Designing a minibinder against a bacterial transcriptional regulator

The target is a DNA-binding transcriptional regulator from the Terrabacteria group, or possibly one domain of it.

Target sequence: MLKRRQPVATPRPKSGAPAQTWVTPATTDLFQTIAGLKSPDEAERFFRDLCTIPELHTLAHRWEVAKLLDQGVHYADIAQRTGASTATITRINSWRRFGTGGYRLLLDRRKARSR

The site is largely helical, including target Tyr75, Thr86, Thr90, Arg91, Trp95 and Phe98, with His74 and Gly99 in adjoining loops. A 91-residue minibinder meets it with its first two helices.

Starting design: NGKPIPRDQYRAEVDSMIDKLFAMAKEAGGELDQDDLDMIQDLFAVWKKLRLYGMSFERAEKEFKEVYKKHKGPFAEKILNIFIEELKKAQ

Here is the predicted structure of the unmutated complex.
């Protein structure tokens, strides 16, 4: 179903548009659909239909690493606990700290709820 | 001063630099330790200011060297040299 996507844009646009126009009507509709999910059960059903099991595991794995990084867990311990390479952990950390703010937004919400 | 670049280009640069840093450590027969990895993230903070927020190249080089002074990992000098080389390419 879904292909693995690179987290960074390529130097050349894939659709013939400028490199910074990766957002399409299709991606906008997908984001709006996700934003309308009302429960964990709805999210599980939607993502299970949308994704393969390996894709789900990849997404969940990235989220787990991001959570551990935000908690201050050292890279070697994250690698041991998750099986991620230190290069992968470094790349996720660069997105957490210097990406689009998506990880930061949801990690901050998570901390606010756990008070 | 550097002209801001598109964020997707910034992300591609960061990914390429991560690949170079890990390749360098492998070629040297070692591994980046926690202090090296922390240094890399501190240098990426400077790279962000340079590439997205228009920091001057001269200021970025100075800040890279300030980060280097704070780190004692086995690859600290080689990490700095990679960032300096990338800075020269960006000019």
């Amino acid at each position: 179903m879904l292909k693995r996507r690179q987290p960074v844009a390529t130097p050349r646009p894939k659709s013939g548009a400028p490199a910074q126009t990766w957002v399409t009507p299709a991606t906008t509709d997908l984001f709006q659909t996700i934003a309308g999910l009302k429960s964990p059960d709805e999210a599980e059903r939607f993502f299970r239909d949308l994704c393969t099991i390996p894709e789900l595991h990849t997404l969940a794995h990235r989220w787990e690493v991001a959570k551990l990084l935000d908690q201050g867990v050292h890279y070697a311990d994250i690698a041991q606990r998750t099986g991620a390479s230190t290069a992968t952990i470094t790349r996720i950390n660069s997105w957490r700290r210097f990406g689009t703010g998506g990880y930061r937004l949801l990690l901050d919400r998570r901390k606010a709820r756990s008070r | 001063n550097g002209k801001p670049i598109p964020r997707d280009q910034y992300r591609a640069e960061v990914d390429s630099m991560i690949d170079k840093l890990f390749a360098m450590a492998k070629e040297a027969g070692g591994e980046l330790d926690q202090d090296d990895l922390d240094m890399i993230q501190d240098l990426f903070a400077v790279w962000k200011k340079l590439r997205l927020y228009g920091m001057s190249f001269e200021r970025a080089e100075k800040e890279f060297k300030e980060v280097y002074k704070k780190h004692k990992g086995p690859f600290a000098e080689k990490i700095l040299n990679i960032f300096i080389e990338e800075l020269k390419k960006a000019q």

All structures and binding effects here are computed predictions, with no experimental measurement behind them. Each candidate is made from, and compared with, the best design so far.

1. Should the binder carry Gln34Ile, its predicted affinity falls sharply. In helix 2, Gln34 rests against target His74 and hydrogen-bonds to the backbone of target Tyr75. Isoleucine's side chain cannot make that bond, which may explain why no reliable binding arrangement emerges.

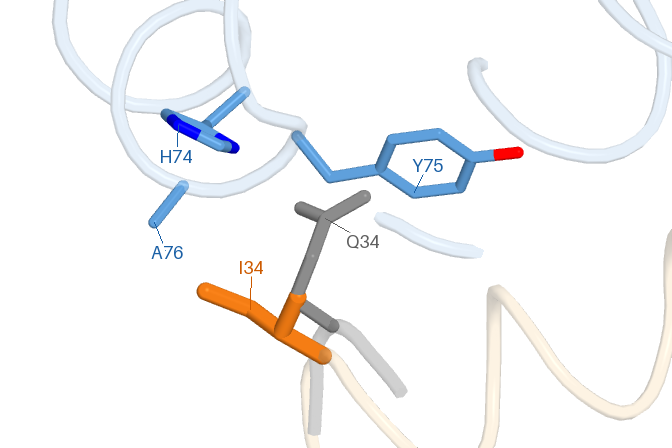
Gln34Ile, with the old side chain in gray, the new one in orange, and target His74, Tyr75 and Ala76 in blue. In every panel, a dashed line is a polar contact in that particular model; only those that persist from model to model count as bonds in the text.

2. Leu37Phe gives what is predicted to be a better binder. The leucine in helix 2 touches target Tyr75, while phenylalanine also reaches target Thr86. A broad, rigid ring probably fills the space between these residues more snugly. The mutation is carried forward.

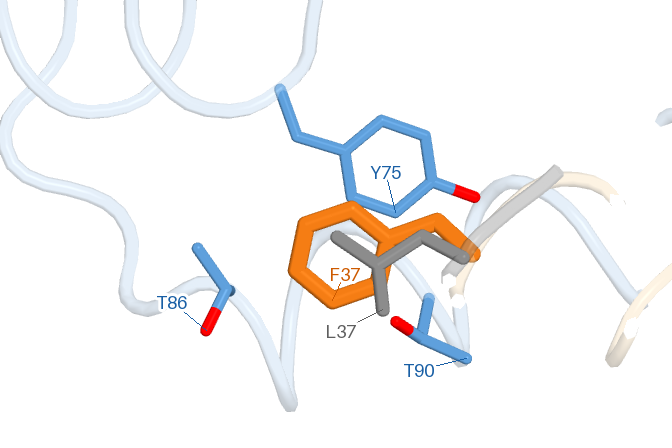
Leu37Phe beside target Tyr75, Thr86 and Thr90.

3. As for Gln34Met, the modelled binder ends up binding far worse. Methionine is close to glutamine in size but lacks the amide that bonds to the target's Tyr75 backbone. The complex becomes uncertain, suggesting that size alone is insufficient.

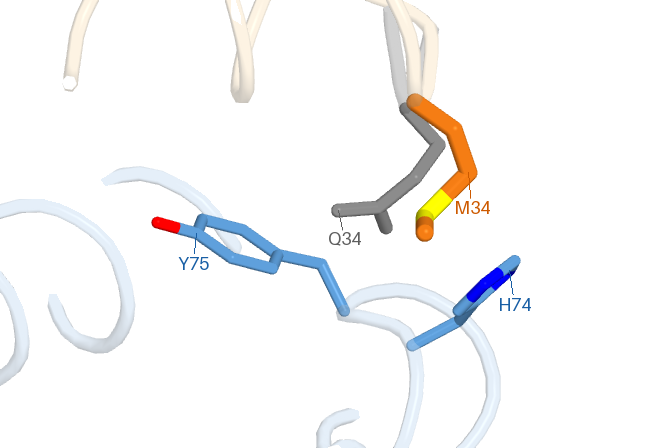
Gln34Met, overlaid on the earlier pose, with target His74 and Tyr75.

4. Against the best design so far, Arg59Glu is predicted to leave binding about unchanged. Neither side chain keeps a contact with the target from this position in helix 3, so the charge reversal presumably matters little. Arg59 stays.

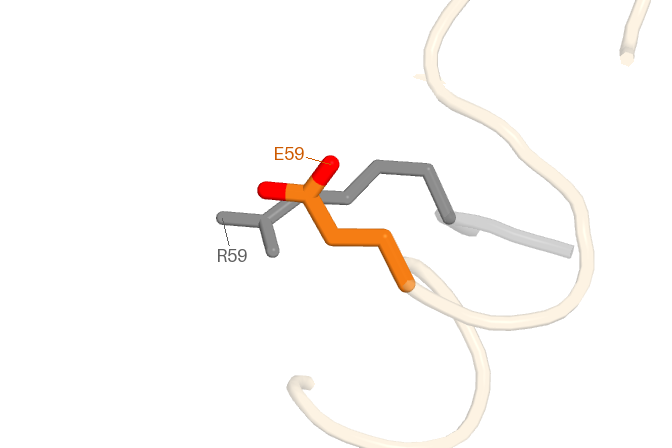
Arg59Glu, with no target residue near enough to be drawn.

5. If the binder takes Asp15Pro, it is expected to bind far less strongly. Asp15, in helix 1, forms a salt bridge with target Arg91. Proline removes the charge and may also distort the helix, and the binder can no longer be placed with confidence.

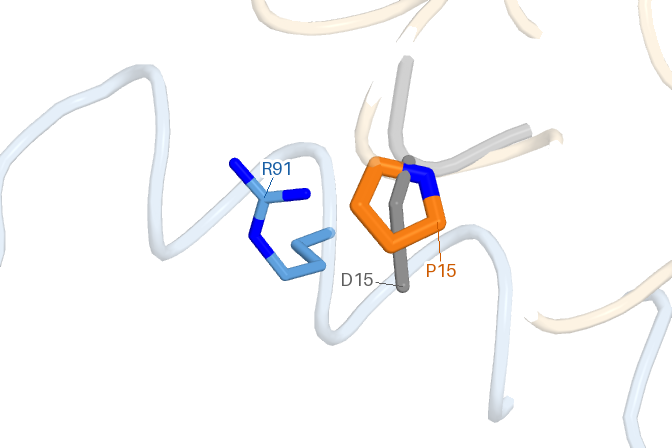
Asp15Pro, overlaid on the earlier pose, with target Arg91.

6. Should the binder carry Asp15Ile, its computed affinity drops steeply. Again the salt bridge to target Arg91 is lost and no dependable complex appears. Isoleucine is much easier on a helix than proline, so losing the aspartate itself probably matters.

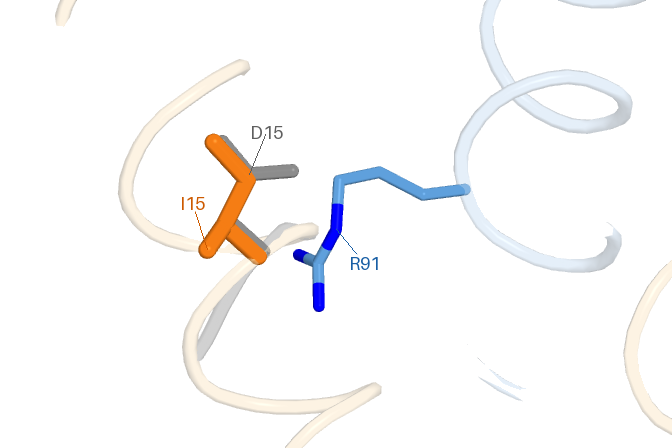
Asp15Ile, superimposed on the earlier pose, near target Arg91.

7. Arg11Phe is predicted to be a neutral change. In helix 1, arginine hydrogen-bonds to target Ser94 and lies against target Trp95. Phenylalanine keeps the Trp95 contact and trades the bond for packing against target Gly99 and Thr100, while binder Arg7 loses its hydrogen bond to the Gly99 backbone. Gains and losses seem to cancel, and Arg11 stays.

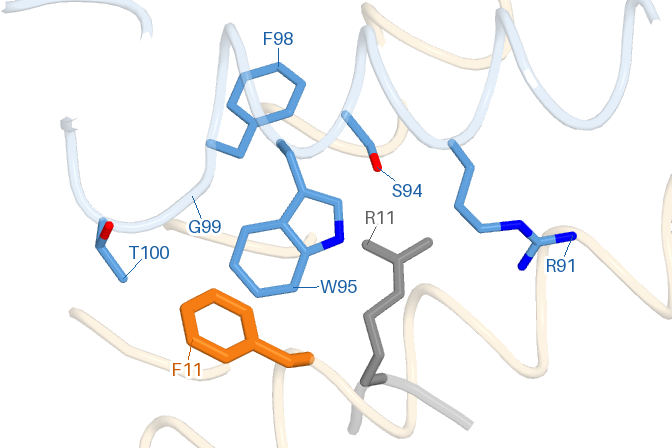
Arg11Phe with target Ser94, Trp95, Gly99 and Thr100.

8. As for Gln34His, predicted binding ends up far worse, with no well-defined complex. Histidine is polar, but its ring may be unable to reproduce glutamine's fit against target His74 and its bond to the target's Tyr75 backbone.

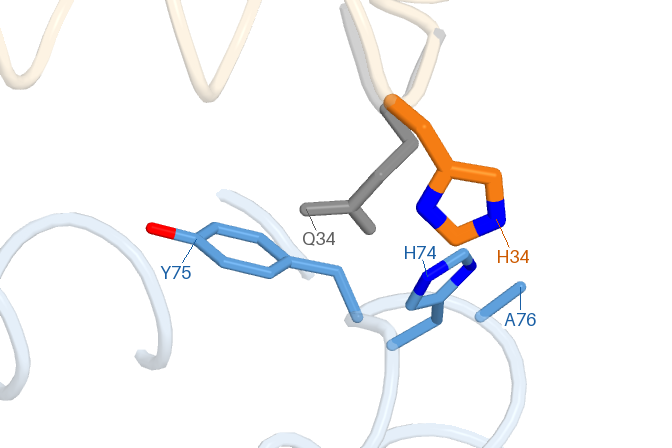
Gln34His, overlaid on the earlier pose, with target His74, Tyr75 and Ala76.

9. Against the best design so far, Arg7Phe is predicted to make a better binder. This helix 1 position gives up its hydrogen bond to the target's Gly99 backbone and settles among target Trp22, Trp95, Gly99 and Thr100. Binder Tyr10 also gains a hydrogen bond to the backbone of target Phe98. An aromatic ring probably suits the tryptophans better than a charged group does. Phe7 is carried forward alongside Phe37.

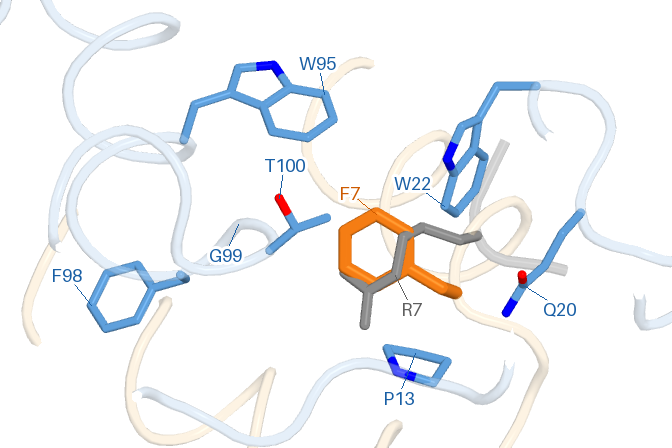
Arg7Phe with target Trp22, Trp95, Phe98, Gly99 and Thr100.

10. If the binder takes Phe37Ser, it is expected to bind less strongly. Serine still touches target Tyr75 and hydrogen-bonds to target Thr90, but no longer reaches target Thr86. Although binder Asp15 and Gln34 gain contacts, these apparently cannot replace the ring's packing.

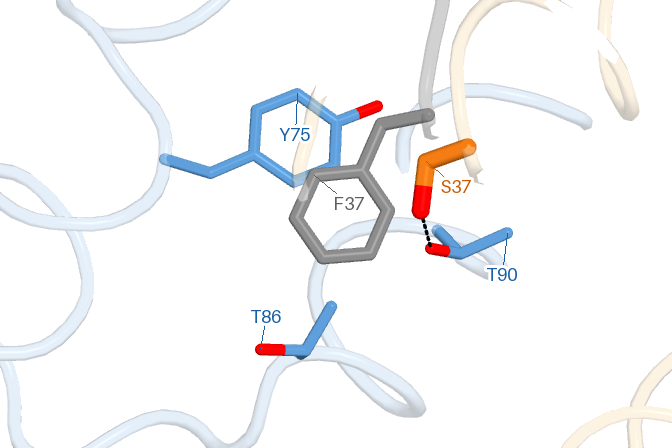
Phe37Ser beside target Tyr75, Thr86 and Thr90.

11. Should the binder carry Gln34Asp, its predicted affinity falls. Aspartate stays against target His74 and hydrogen-bonds to it, but the bond to the target's Tyr75 backbone is gone. The substitute bond may explain why the penalty is milder than for the earlier replacements here.

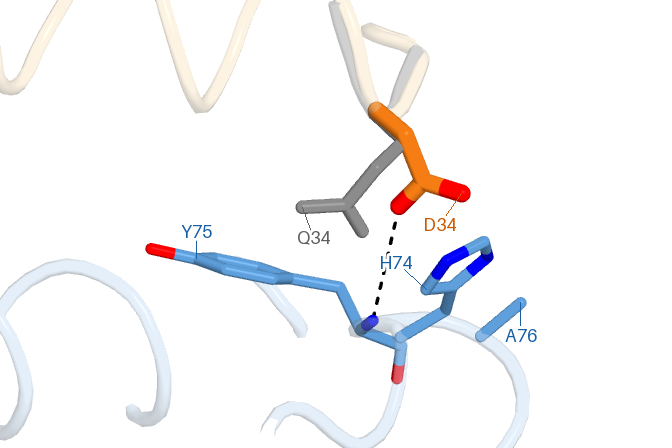
Gln34Asp with target His74, Tyr75 and Ala76.

12. Asp8Glu is computed to make little difference. In helix 1, both acids lie against target Trp22, and the longer one hydrogen-bonds to that residue instead of the backbone of target Thr21. The exchange appears even, and Asp8 stays.

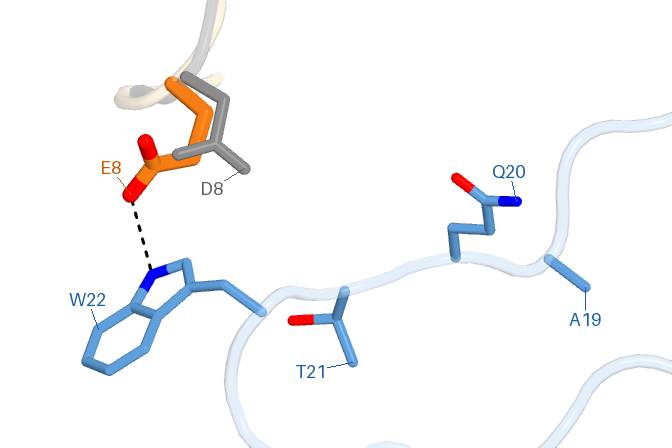
Asp8Glu with target Gln20, Thr21 and Trp22.

13. As for Gln41Met, the modelled binder ends up binding about as well as before. In helix 2, glutamine hydrogen-bonds to target Tyr75 and the target's Thr90 backbone. Methionine loses both bonds but extends the packing from target Asn93 to Ser94 and Arg97. Binder Arg11 gains a bond to the target backbone while binder Tyr10 loses one. Wider packing seems to compensate, but Gln41 is retained.

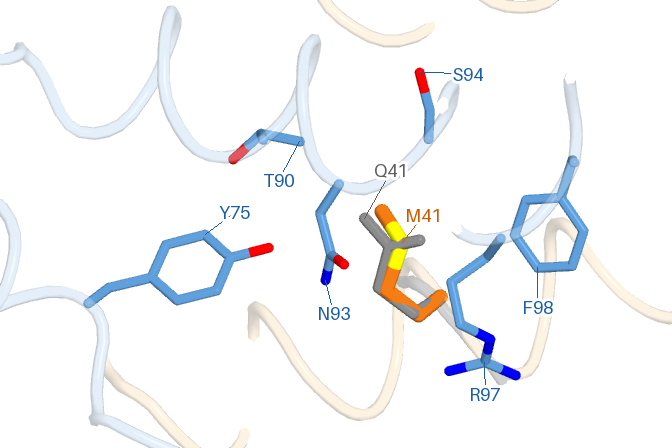
Gln41Met among target Tyr75, Thr90, Asn93, Ser94 and Arg97.

14. Against the best design so far, Ile18Glu is predicted to leave a poorer binder. Ile18, in helix 1, sits against target Thr90 and Arg91. Glutamate keeps these contacts, adding a salt bridge to Arg91 and a hydrogen bond to target Ser94. However, binder Tyr10 and Gln41 lose their bonds to the target backbone. Those losses, with the cost of removing water from a charge, may outweigh the gains.

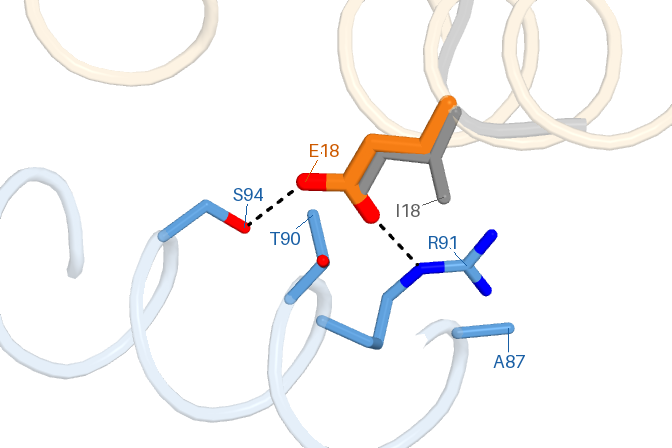
Ile18Glu with target Thr90, Arg91 and Ser94.

15. If the binder takes Asp15Glu, it is expected to bind less strongly. Glutamate lies against target Arg91 and Trp95 without forming the salt bridge. Binder Phe7 also loses contact with Trp95, and binder Arg11 loses its bond to target Ser94. The charge is unchanged, so the extra length is the likely problem.

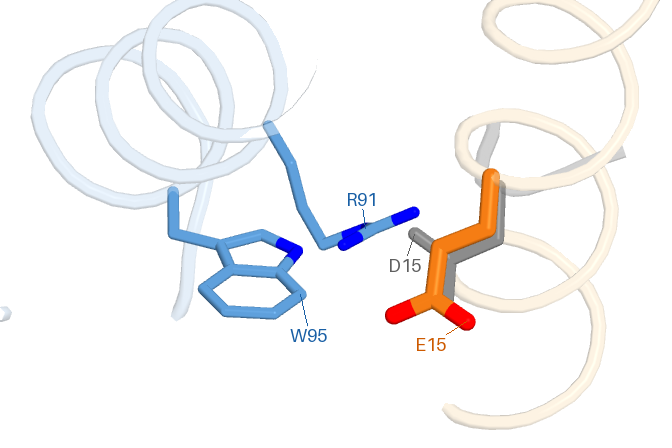
Asp15Glu beside target Arg91 and Trp95.

16. Should the binder carry Ile18His, its computed affinity falls sharply. Histidine touches target Thr90 but loses target Arg91, and binder Tyr10 and Gln41 again lose their bonds to the target backbone. A flat, polar ring seems a poor substitute for the branched hydrocarbon.

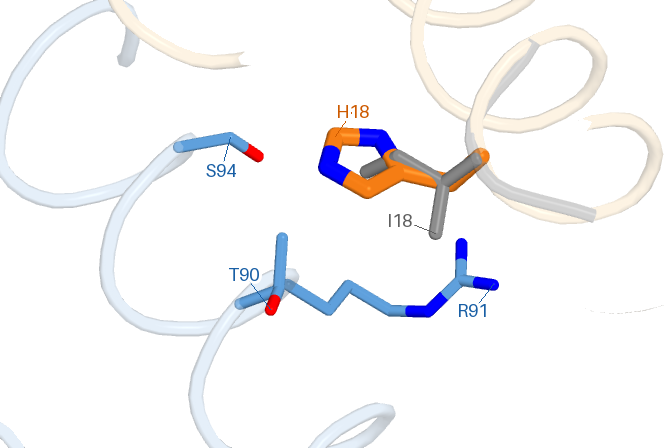
Ile18His, with the old binder overlaid on the new pose, near target Thr90, Arg91 and Ser94.

17. Phe37Met gives what is predicted to be a worse binder. Both side chains touch target Tyr75 and Thr86, so the contacts alone do not explain the difference. Perhaps a rigid ring fits here better than a flexible chain.

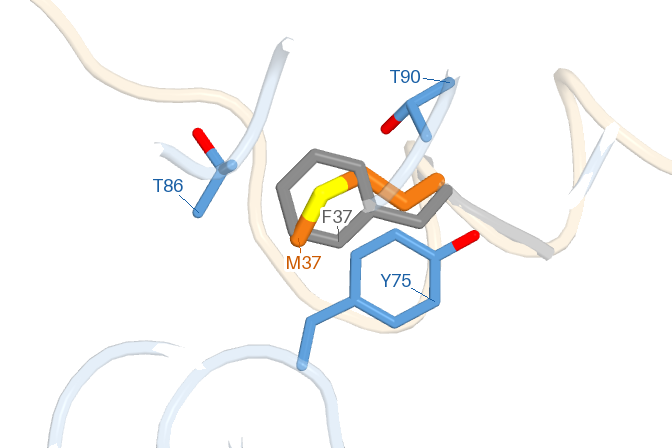
Phe37Met beside target Tyr75, Thr86 and Thr90.

18. As for Gln34Tyr, predicted binding ends up far worse. Tyrosine loses the contacts with target His74 and Tyr75 and only grazes Leu2 and Arg4 near the target's amino terminus. It is probably too bulky for glutamine's place.

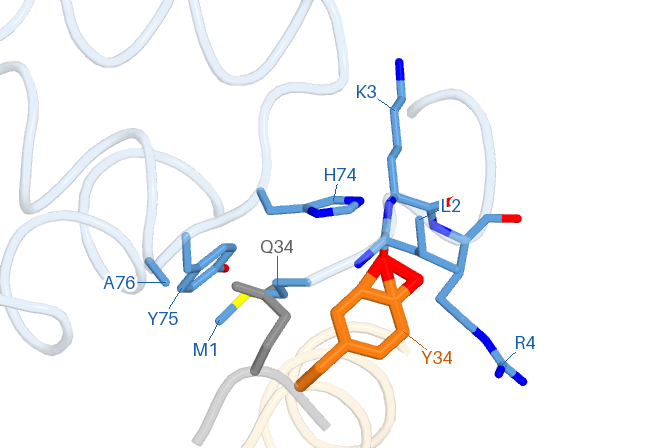
Gln34Tyr with target Leu2, Arg4, His74 and Tyr75.

19. Against the best design so far, Asp15Thr is predicted to weaken binding. The uncharged threonine merely brushes target Arg91 and Trp95, and the missing salt bridge is a likely cause. Binder Val14 and Gln41 gain contacts, but binder Phe7 parts from Trp95 and binder Arg11 loses its bond to target Ser94.

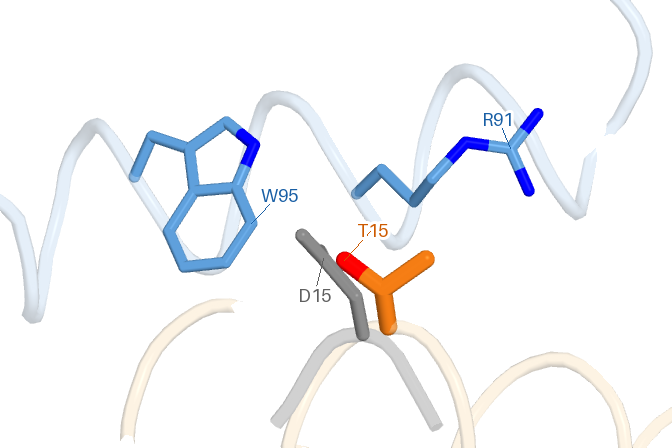
Asp15Thr beside target Arg91 and Trp95.

The best design overall is candidate 9, which carries Arg7Phe/Leu37Phe. It is predicted to bind far better than the starting design, with a confidently modelled interface.

Final design: NGKPIPFDQYRAEVDSMIDKLFAMAKEAGGELDQDDFDMIQDLFAVWKKLRLYGMSFERAEKEFKEVYKKHKGPFAEKILNIFIEELKKAQ

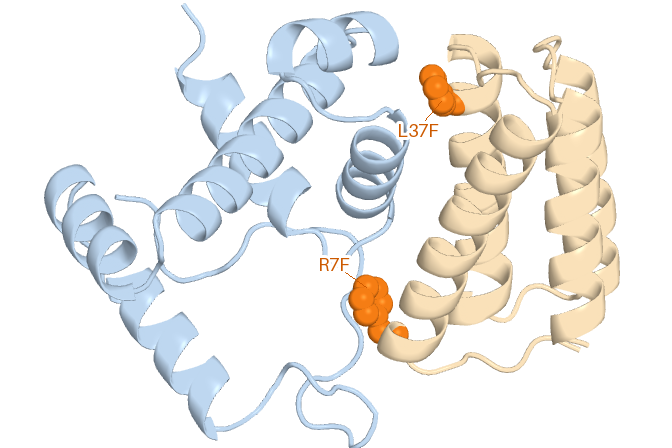
The final complex, with the target in pale blue, the binder in pale orange and the Arg7Phe/Leu37Phe side chains as orange spheres.

For this target, the predictions favor aromatic rings at binder position 7, against target Trp22 and Trp95, and at position 37, against target Tyr75 and Thr86. They also favor precisely matched polar side chains: binder Asp15 for target Arg91, and binder Gln34 for target His74 and the Tyr75 backbone. Binder position 18 does best with the nonpolar isoleucine. Binder Asp19 also pairs with Arg91, binder Phe22 covers target Thr86, Ala87 and Thr90, and binder Phe44, Ala45 and Lys48 meet target Phe98, though alternatives at these positions are untested.

Binder positions 8, 11, 41 and 59 each tolerate the one substitution tried. The predictions argue against replacing Asp15 or Gln34, even with a close relative, against putting a charged or polar side chain at position 18, and against giving up the ring at position 37.